Researcher: One target aspartate sits where the binder's CDR2 and CDR3 loops converge, with two more aspartates nearby. The target is a polymerase beta nucleotidyltransferase domain-containing protein from Pseudomonadota, and the binder is a nanobody, numbered sequentially along its chain.

Target: MSEQQLALIHNILATWLPAHEVRLFGSRARGTSKPYSDLDLVIMGETPTTLTTMGQLHEAFANSDLPWRVDLVDWASTSPDFRAHIANHSVQLPTPKTL

Starting nanobody: QVQLQESGGGLVQAGGSLRLSCTASGRLLSNFAMGWFRQAPGKDREFVAAIRRRDGSTDNAGSVKGRFTISRDNAKNTVYLQMNSLKPEDTAVYYCAASYESYPMTPENVAYWGQGTQVTVSS

The two are predicted to dock like this:
């Protein structure tokens, strides 16, 4: 991911999720991503993100210039099996140098 | 735990159609990216189609583009593969797959596999 792409991601997340940690998982966390790979993000926290906020995030990413789709998963709404996967396969979302 | 069960396979003439179904017990499929893979004798398991969990957007292998359509019905906890204009080269065992991760779906990131259903296309 470029510095500009990271900045765009962080700006969207800061707008709608200012108080949440968001982690990267999937192929981009593993270092096995292709140029066309989706961005897999998980919203951490014990309180579920509202449907309204999730819809706003989805719209913001869909309307962005990012060249891939963004998949958002809410930790608070996941199963124990999913949480185990995330605990073993997620990383901190890189912070852009310009933010 | 997720147990995936395919159905709808069988013998069909070239040019025909089949619809495969995949149902799950134990978990809601709406929480997974879902896909179909296939394996012909003596070949590696190959990607056919996937559907994303959130926006329902889909991706197909080039060899089936325009002919196969993946869809899901979350109320029935079921994923479908509509196969039209079938060719003998589509003959394979078809596997339903569930992944915690989004596109691309690969055999390495699949969390749960179905048992497989045979599709045979006669010339």
């Amino acid at each position: 991911m470029s510095e500009q792409q990271l900045a765009l991601i962080h700006n969207i997340l800061a707008t709608w999720l200012p108080a949440h940690e968001v982690r990267l998982f999937g192929s981009r966390a593993r270092g096995t991503s292709k140029p066309y790979s989706d961005l897999d993000l998980v919203i951490m926290g014990e309180t579920p993100t509202t449907l309204t906020t999730m819809g706003q995030l989805h719209e913001a990413f869909a309307n962005s210039d990012l060249p891939w789709r963004v998949d958002l998963v809410d930790w608070a709404s996941t199963s124990p099996d999913f949480r185990a996967h995330i605990a073993n396969h997620s990383v901190q979302l890189p912070t852009p140098k310009t933010l | 735990q997720v147990q995936l069960q395919e159905s709808g396979g069988g013998l069909v003439q070239a040019g025909g159609s089949l619809r495969l179904s995949c149902t799950a017990s134990g978990r809601l499929l709406s929480n997974f990216a879902m896909g179909w893979f296939r394996q012909a004798p003596g070949k590696d398991r190959e990607f056919v189609a996937a559907i994303r969990r959130r926006d329902g957007s889909t991706d197909n292998a080039g060899s089936v583009k325009g002919r196969f359509t993946i869809s899901r019905d979350n109320a029935k906890n079921t994923v479908y593969l509509q196969m039209n204009s079938l060719k003998p080269e589509d003959t394979a065992v078809y596997y339903c797959a569930a992944s915690y991760e989004s596109y691309p779906m690969t055999p390495e990131n699949v969390a749960y596999w179905g048992q497989g259903t045979q599709v045979t296309v006669s010339s």

Modeller: That residue is Asp38, and its companions are Asp40 and Asp71. All the structures and binding effects here are computed estimates that only experiments could confirm.

Researcher: The first mutant combines Ser102Ile and Tyr112Glu in CDR3. Ser102 hydrogen-bonds to target Asp38, lies against Asp71 and bonds to Asp40 through its backbone. Tyr112 hydrogen-bonds to target Asp81.

Modeller: The pair is predicted to impair binding greatly, and no reliable binding mode emerges. Isoleucine brings a greasy branch among carboxylates, while glutamate may repel Asp81. Either could be responsible.

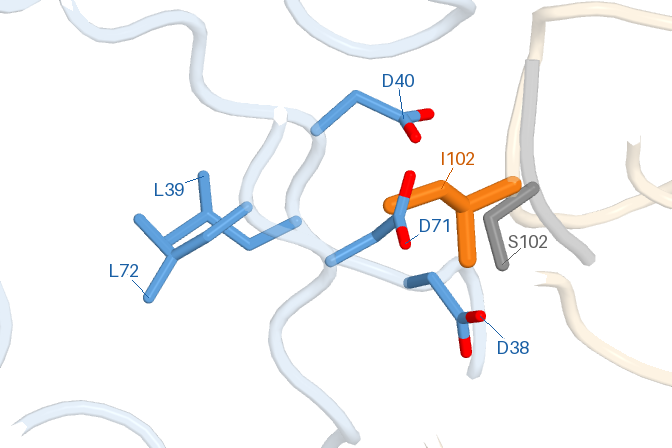
Ser102Ile overlaid on the earlier pose near target Asp38, Asp40 and Asp71, with the old side chain gray, the new one orange and target residues blue. Only one of the repeated predictions is pictured each time, with dashes for its possible hydrogen bonds; the text follows the consensus of the predictions, so the two can differ.

Researcher: What about Leu28Phe and Asn31Asp in CDR1, with Ser57Trp in CDR2? Neither CDR1 residue has a lasting contact, and Ser57 only grazes target Arg69.

Modeller: The calculation favors this mutant, which becomes the working design. Phe28 rests on target Ser79. Asp31 hydrogen-bonds to that serine's side chain and backbone and touches Thr78 and Phe82, while Trp57 lies against Arg69. Binder Arg27 loses its salt bridge to target Asp81, but the added contacts probably outweigh that. No single substitution can claim the gain.

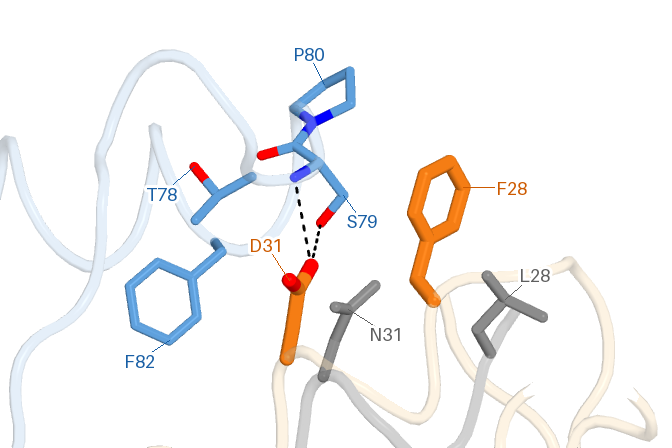
Asn31Asp and Leu28Phe beside target Thr78, Ser79 and Phe82.

Researcher: Next come Trp57Glu and Tyr103Asn. Trp57 has that Arg69 contact, and CDR3's Tyr103 sits against target Tyr36 and Asp38, pairing backbone to backbone with the latter.

Modeller: These are strongly disfavored by the calculation. Glu57 hardly reaches Arg69 despite its opposite charge. Asn103 still touches Asp38 but loses Tyr36 and the backbone pairing, and binder Ser102 trades its Asp38 bond for one to Asp71. The aromatic ring may help hold this stretch in register.

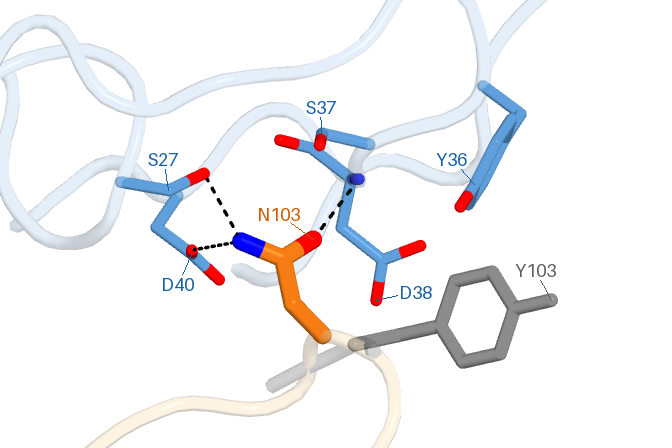
Tyr103Asn near target Tyr36, Ser37 and Asp38.

Researcher: And Glu101Asn with Ser102His? In CDR3, Glu101 touches target Gly26 and forms a salt bridge with Arg30, while Ser102 sits among the aspartates.

Modeller: Binding is predicted to be severely impaired, and the nanobody has no convincing placement. Asparagine lacks the charge to pair with Arg30, and histidine may crowd the serine's space.

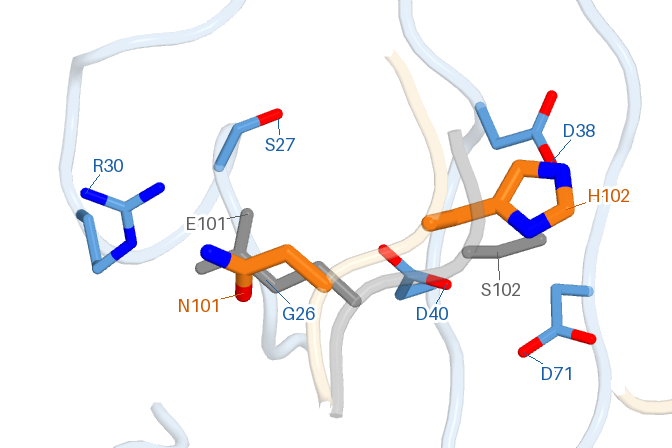
Ser102His and Glu101Asn overlaid on the earlier pose near target Arg30, Asp38, Asp40 and Asp71.

Researcher: Suppose Glu101His comes with Pro104Thr and Tyr112Asn. Glu101 pairs with target Arg30, CDR3's Pro104 rests on target Tyr36 and Ser37, and Tyr112 bonds to Asp81.

Modeller: The calculation heavily disfavors them. The pose is too uncertain to read contacts from, but losing the negative charge, the proline's rigidity and the tyrosine's reach could each contribute.

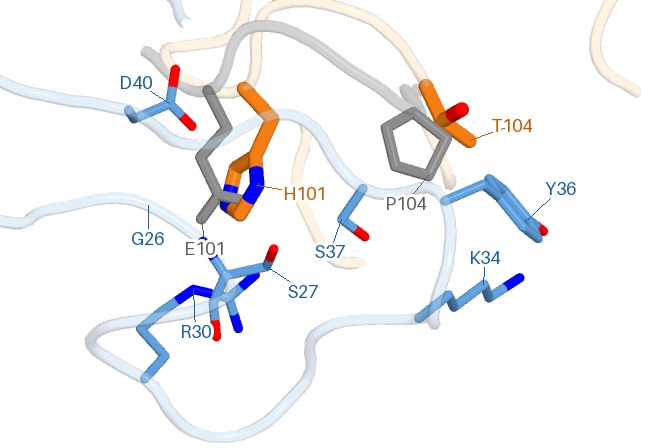
Glu101His and Pro104Thr overlaid on the earlier pose near target Arg30, Tyr36 and Ser37.

Researcher: How does Arg53Asn fare with Tyr103Asn? CDR2's Arg53 makes a salt bridge to target Asp71 and touches Val73, and Tyr103 lies along Tyr36 and Asp38.

Modeller: A large impairment of binding is predicted, without a dependable pose. An acidic site plausibly needs that arginine's charge, although Tyr103Asn appears in an earlier disfavored mutant and could account for much of the loss.

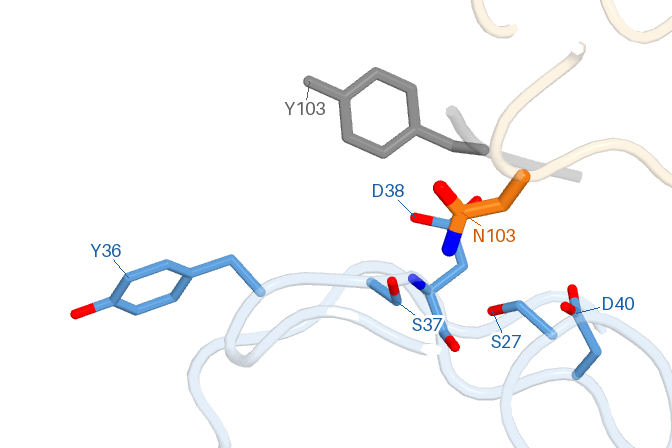
Tyr103Asn with target Tyr36, Asp38 and Asp40.

Researcher: Take Phe28Thr, Phe32Lys and Pro104Tyr. In CDR1, Phe28 contacts target Ser79 and Phe32 just brushes Asp81. Pro104 sits on target Tyr36 and Ser37.

Modeller: This trio is sharply disfavored, leaving the binding mode unresolved. Two aromatic rings leave CDR1 and a bulky one replaces the proline, so the loops may change shape. Contacts cannot settle the cause.

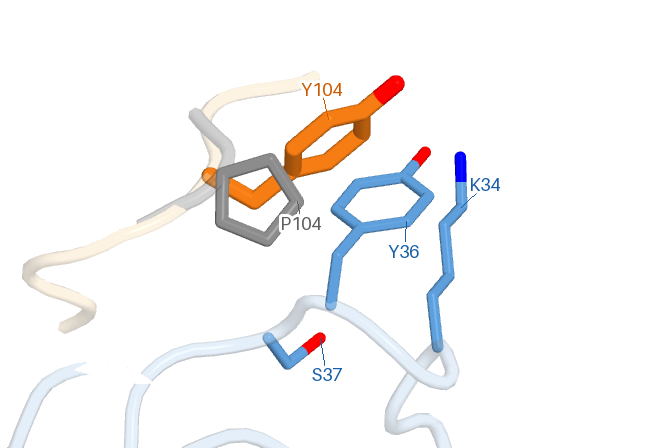
Pro104Tyr overlaid on the earlier pose beside target Lys34, Tyr36 and Ser37.

Researcher: What happens with Arg52Gln and Ser102Asn? CDR2's Arg52 forms a salt bridge with target Asp38 while lying against the like-charged Arg69. Ser102 also bonds to Asp38.

Modeller: They are predicted to impair binding substantially, and no trustworthy complex results. Both replacements are polar, but glutamine cannot offset the aspartate's charge and asparagine is larger than serine. Polarity alone seems insufficient.

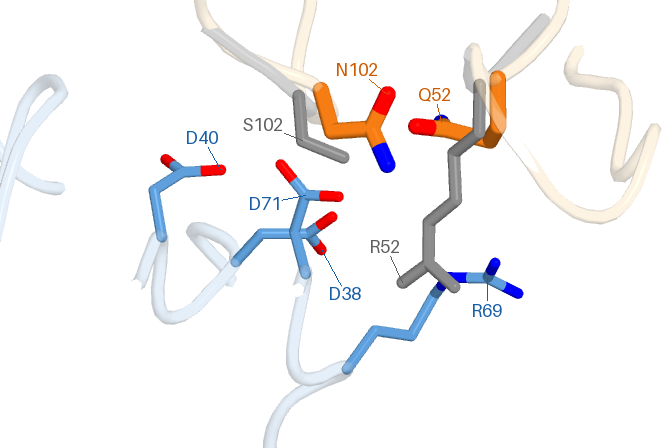
Ser102Asn and Arg52Gln near target Asp38, Asp40, Arg69 and Asp71.

Researcher: Then Arg27Thr and Glu101Asp. Binder Arg27, in CDR1, now has no stable partner, and Glu101 contacts target Gly26 and Arg30.

Modeller: The calculation strongly favors the pair, making this the working design. Thr27 hydrogen-bonds to target Ser79. Asp101 keeps the Gly26 contact and Arg30 salt bridge and adds a hydrogen bond to the backbone of target Ser27, despite sitting near the like-charged Asp40. Binder Val2, Phe28 and Arg53 gain contacts with target Asp81, Thr78 and Phe25 respectively, while Trp57 leaves Arg69. The shorter acid may seat the loop more snugly, though Thr27 could share the credit.

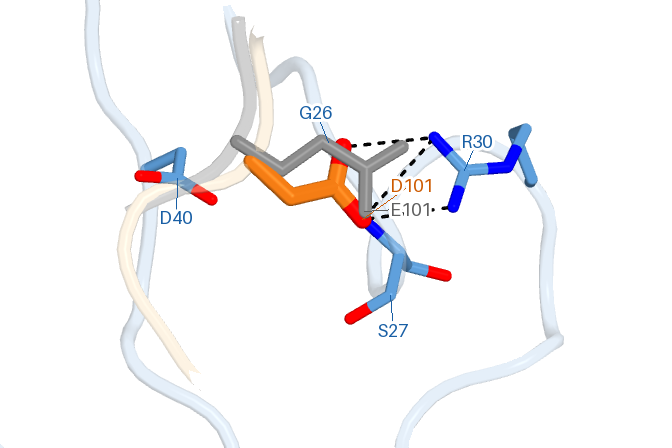
Glu101Asp with target Gly26, Ser27, Arg30 and Asp40.

Researcher: Consider Arg52Ser with Tyr100Leu. Arg52 pairs with target Asp38, and CDR3's Tyr100 hydrogen-bonds to target Asp81 while resting on Phe82 and His85.

Modeller: Here the prediction is greatly impaired binding. Leu100 keeps Phe82 and His85 but has no hydroxyl for Asp81. Ser52 loses the salt bridge and scarcely meets Arg69, and Ser102 loses its backbone bond to target Asp40. Trp57 regains Arg69, but packing apparently cannot replace those polar links.

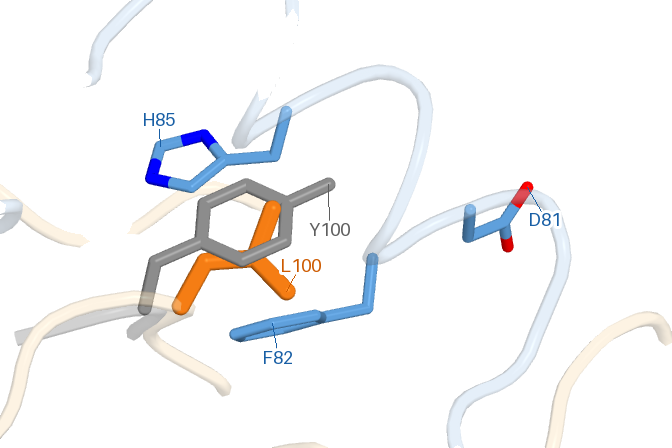
Tyr100Leu beside target Asp81, Phe82 and His85.

Researcher: What about Arg53Leu and Ser102Leu? Arg53 now bridges target Asp40 and Asp71 and lies on Phe25 and Val73. Ser102 contacts all three aspartates.

Modeller: Both together are heavily disfavored, with no settled pose. Leucine might suit Phe25 and Val73, but covering carboxylates without giving them polar partners is likely to be costly.

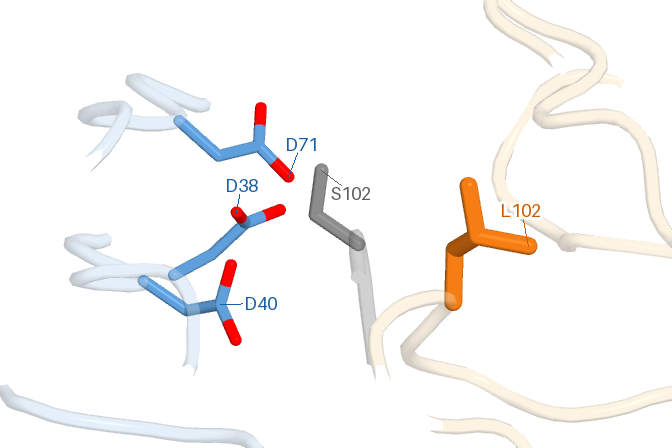
Ser102Leu among target Asp38, Asp40 and Asp71.

Researcher: And Arg53Trp with Ser102Gly, replacing those same partners of the aspartates?

Modeller: Predicted binding is again badly impaired, and the placement is uncertain. Tryptophan offers bulk without charge. Glycine cannot crowd anything, but it drops the hydroxyl and may loosen the loop, so small size may not be enough.

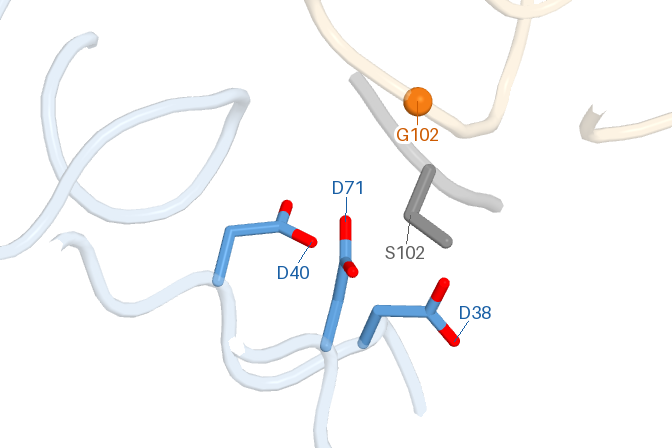
Ser102Gly near target Asp38, Asp40 and Asp71.

Researcher: Now Gly26Tyr and Ser102Thr. The binder's Gly26, in CDR1, only skims target Asp81, and Ser102 has its hydrogen bond to Asp38.

Modeller: The calculation disfavors this mutant by a wide margin. Thr102 still touches Asp38 but hydrogen-bonds to Asp40 and Asp71 instead. Tyr26 lies against Asp81, which binder Val2 and Tyr112 no longer pack against, and Phe28 leaves target Thr78. The extra methyl may redirect the hydroxyl, or the new ring may displace its neighbors.

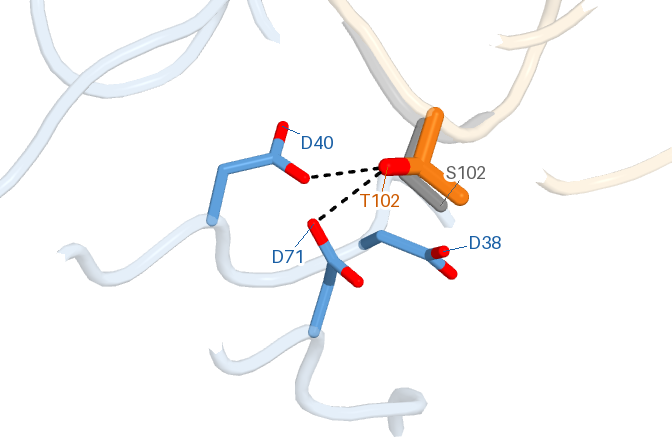
Ser102Thr with target Asp38, Asp40 and Asp71.

Researcher: How about Arg52Tyr and Asp101Asn? Arg52 pairs with target Asp38, and Asp101 engages target Gly26, Ser27 and Arg30.

Modeller: They are predicted to impair binding greatly, and yield no credible pose. Each removes a salt-bridging charge. Neutralizing those positions should ease repulsion from target Arg69 and Asp40, but that seems not to compensate.

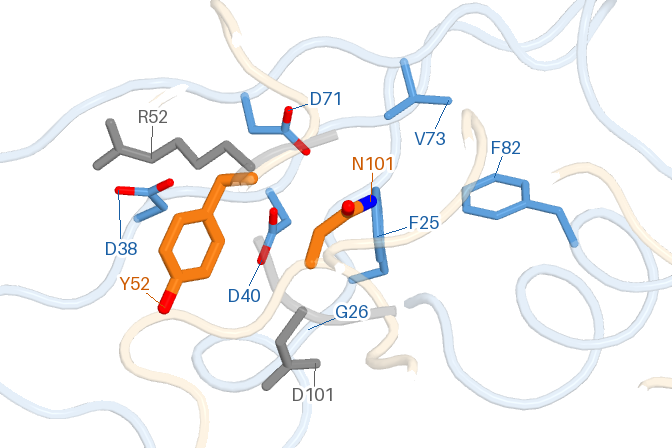
Asp101Asn and Arg52Tyr overlaid on the earlier pose near target Gly26, Asp38, Asp40 and Asp71.

Researcher: Take Tyr100Lys, Ser102Met and Pro104Ile. Tyr100 contacts target Asp81, Phe82 and His85, Ser102 the aspartate cluster, and Pro104 target Tyr36 and Ser37.

Modeller: This combination is strongly disfavored, and its docking is indeterminate. Lysine could pair with Asp81 in principle, but the loop loses a ring, the serine's hydroxyl and a backbone constraint at once, any of which might matter.

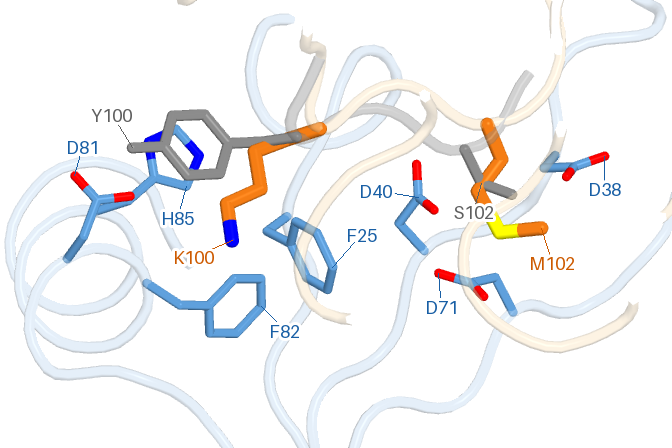
Tyr100Lys and Ser102Met overlaid on the earlier pose near target Asp38, Asp71, Asp81, Phe82 and His85.

Researcher: And Arg53Asp, Asp55Glu and Tyr100His? Arg53 bridges target Asp40 and Asp71, CDR2's Asp55 pairs with target Arg69, and Tyr100 meets Asp81, Phe82 and His85.

Modeller: Binding is predicted to be much impaired, with no clear pose. Placing an acid opposite two aspartates is the likeliest cause, though the two milder substitutions cannot be cleared.

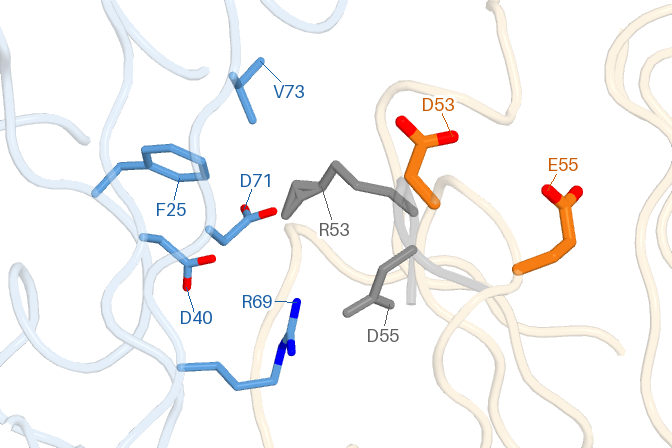
Arg53Asp and Asp55Glu overlaid on the earlier pose near target Asp40, Arg69 and Asp71.

Researcher: Which design comes out best overall?

Modeller: The one carrying Arg27Thr, Leu28Phe, Asn31Asp, Ser57Trp and Glu101Asp. It is strongly favored over the start, and its predicted interface is well defined.

Final nanobody: QVQLQESGGGLVQAGGSLRLSCTASGTFLSDFAMGWFRQAPGKDREFVAAIRRRDGWTDNAGSVKGRFTISRDNAKNTVYLQMNSLKPEDTAVYYCAASYDSYPMTPENVAYWGQGTQVTVSS

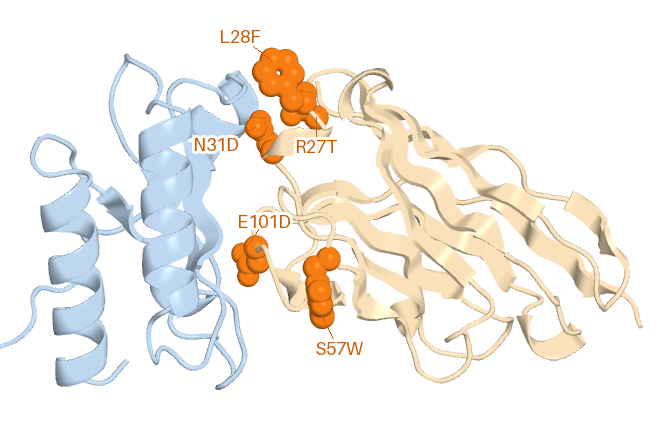
The whole final complex, with the target pale blue, the binder pale orange and side chains that differ from the start as orange spheres.

Researcher: So what does this target want from a binder?

Modeller: The predictions favor charge matching around the aspartates: binder Arg52 for target Asp38, Arg53 for Asp40 and Asp71, and a small hydroxyl from Ser102 among them. Target Arg30 suits an acid at binder position 101, with aspartate in the best design, and target Arg69 pairs with binder Asp55.

Around that core, they favor binder Tyr100 against target Asp81, Phe82 and His85, binder Tyr103 and Pro104 along target Tyr36 to Asp38, and binder Tyr112 bonding to Asp81. CDR1 adds Thr27 and Asp31 as hydrogen-bond partners for target Ser79, with Phe28 packing alongside. Trp57 has no steady contact in the end, so its value is unclear.

The calculation disfavors every mutant that replaces Ser102, removes the charge at binder positions 52, 53 or 101, or gives up Tyr100, Tyr103 or Pro104. Those are the changes to avoid, bearing in mind that none is assessed on its own.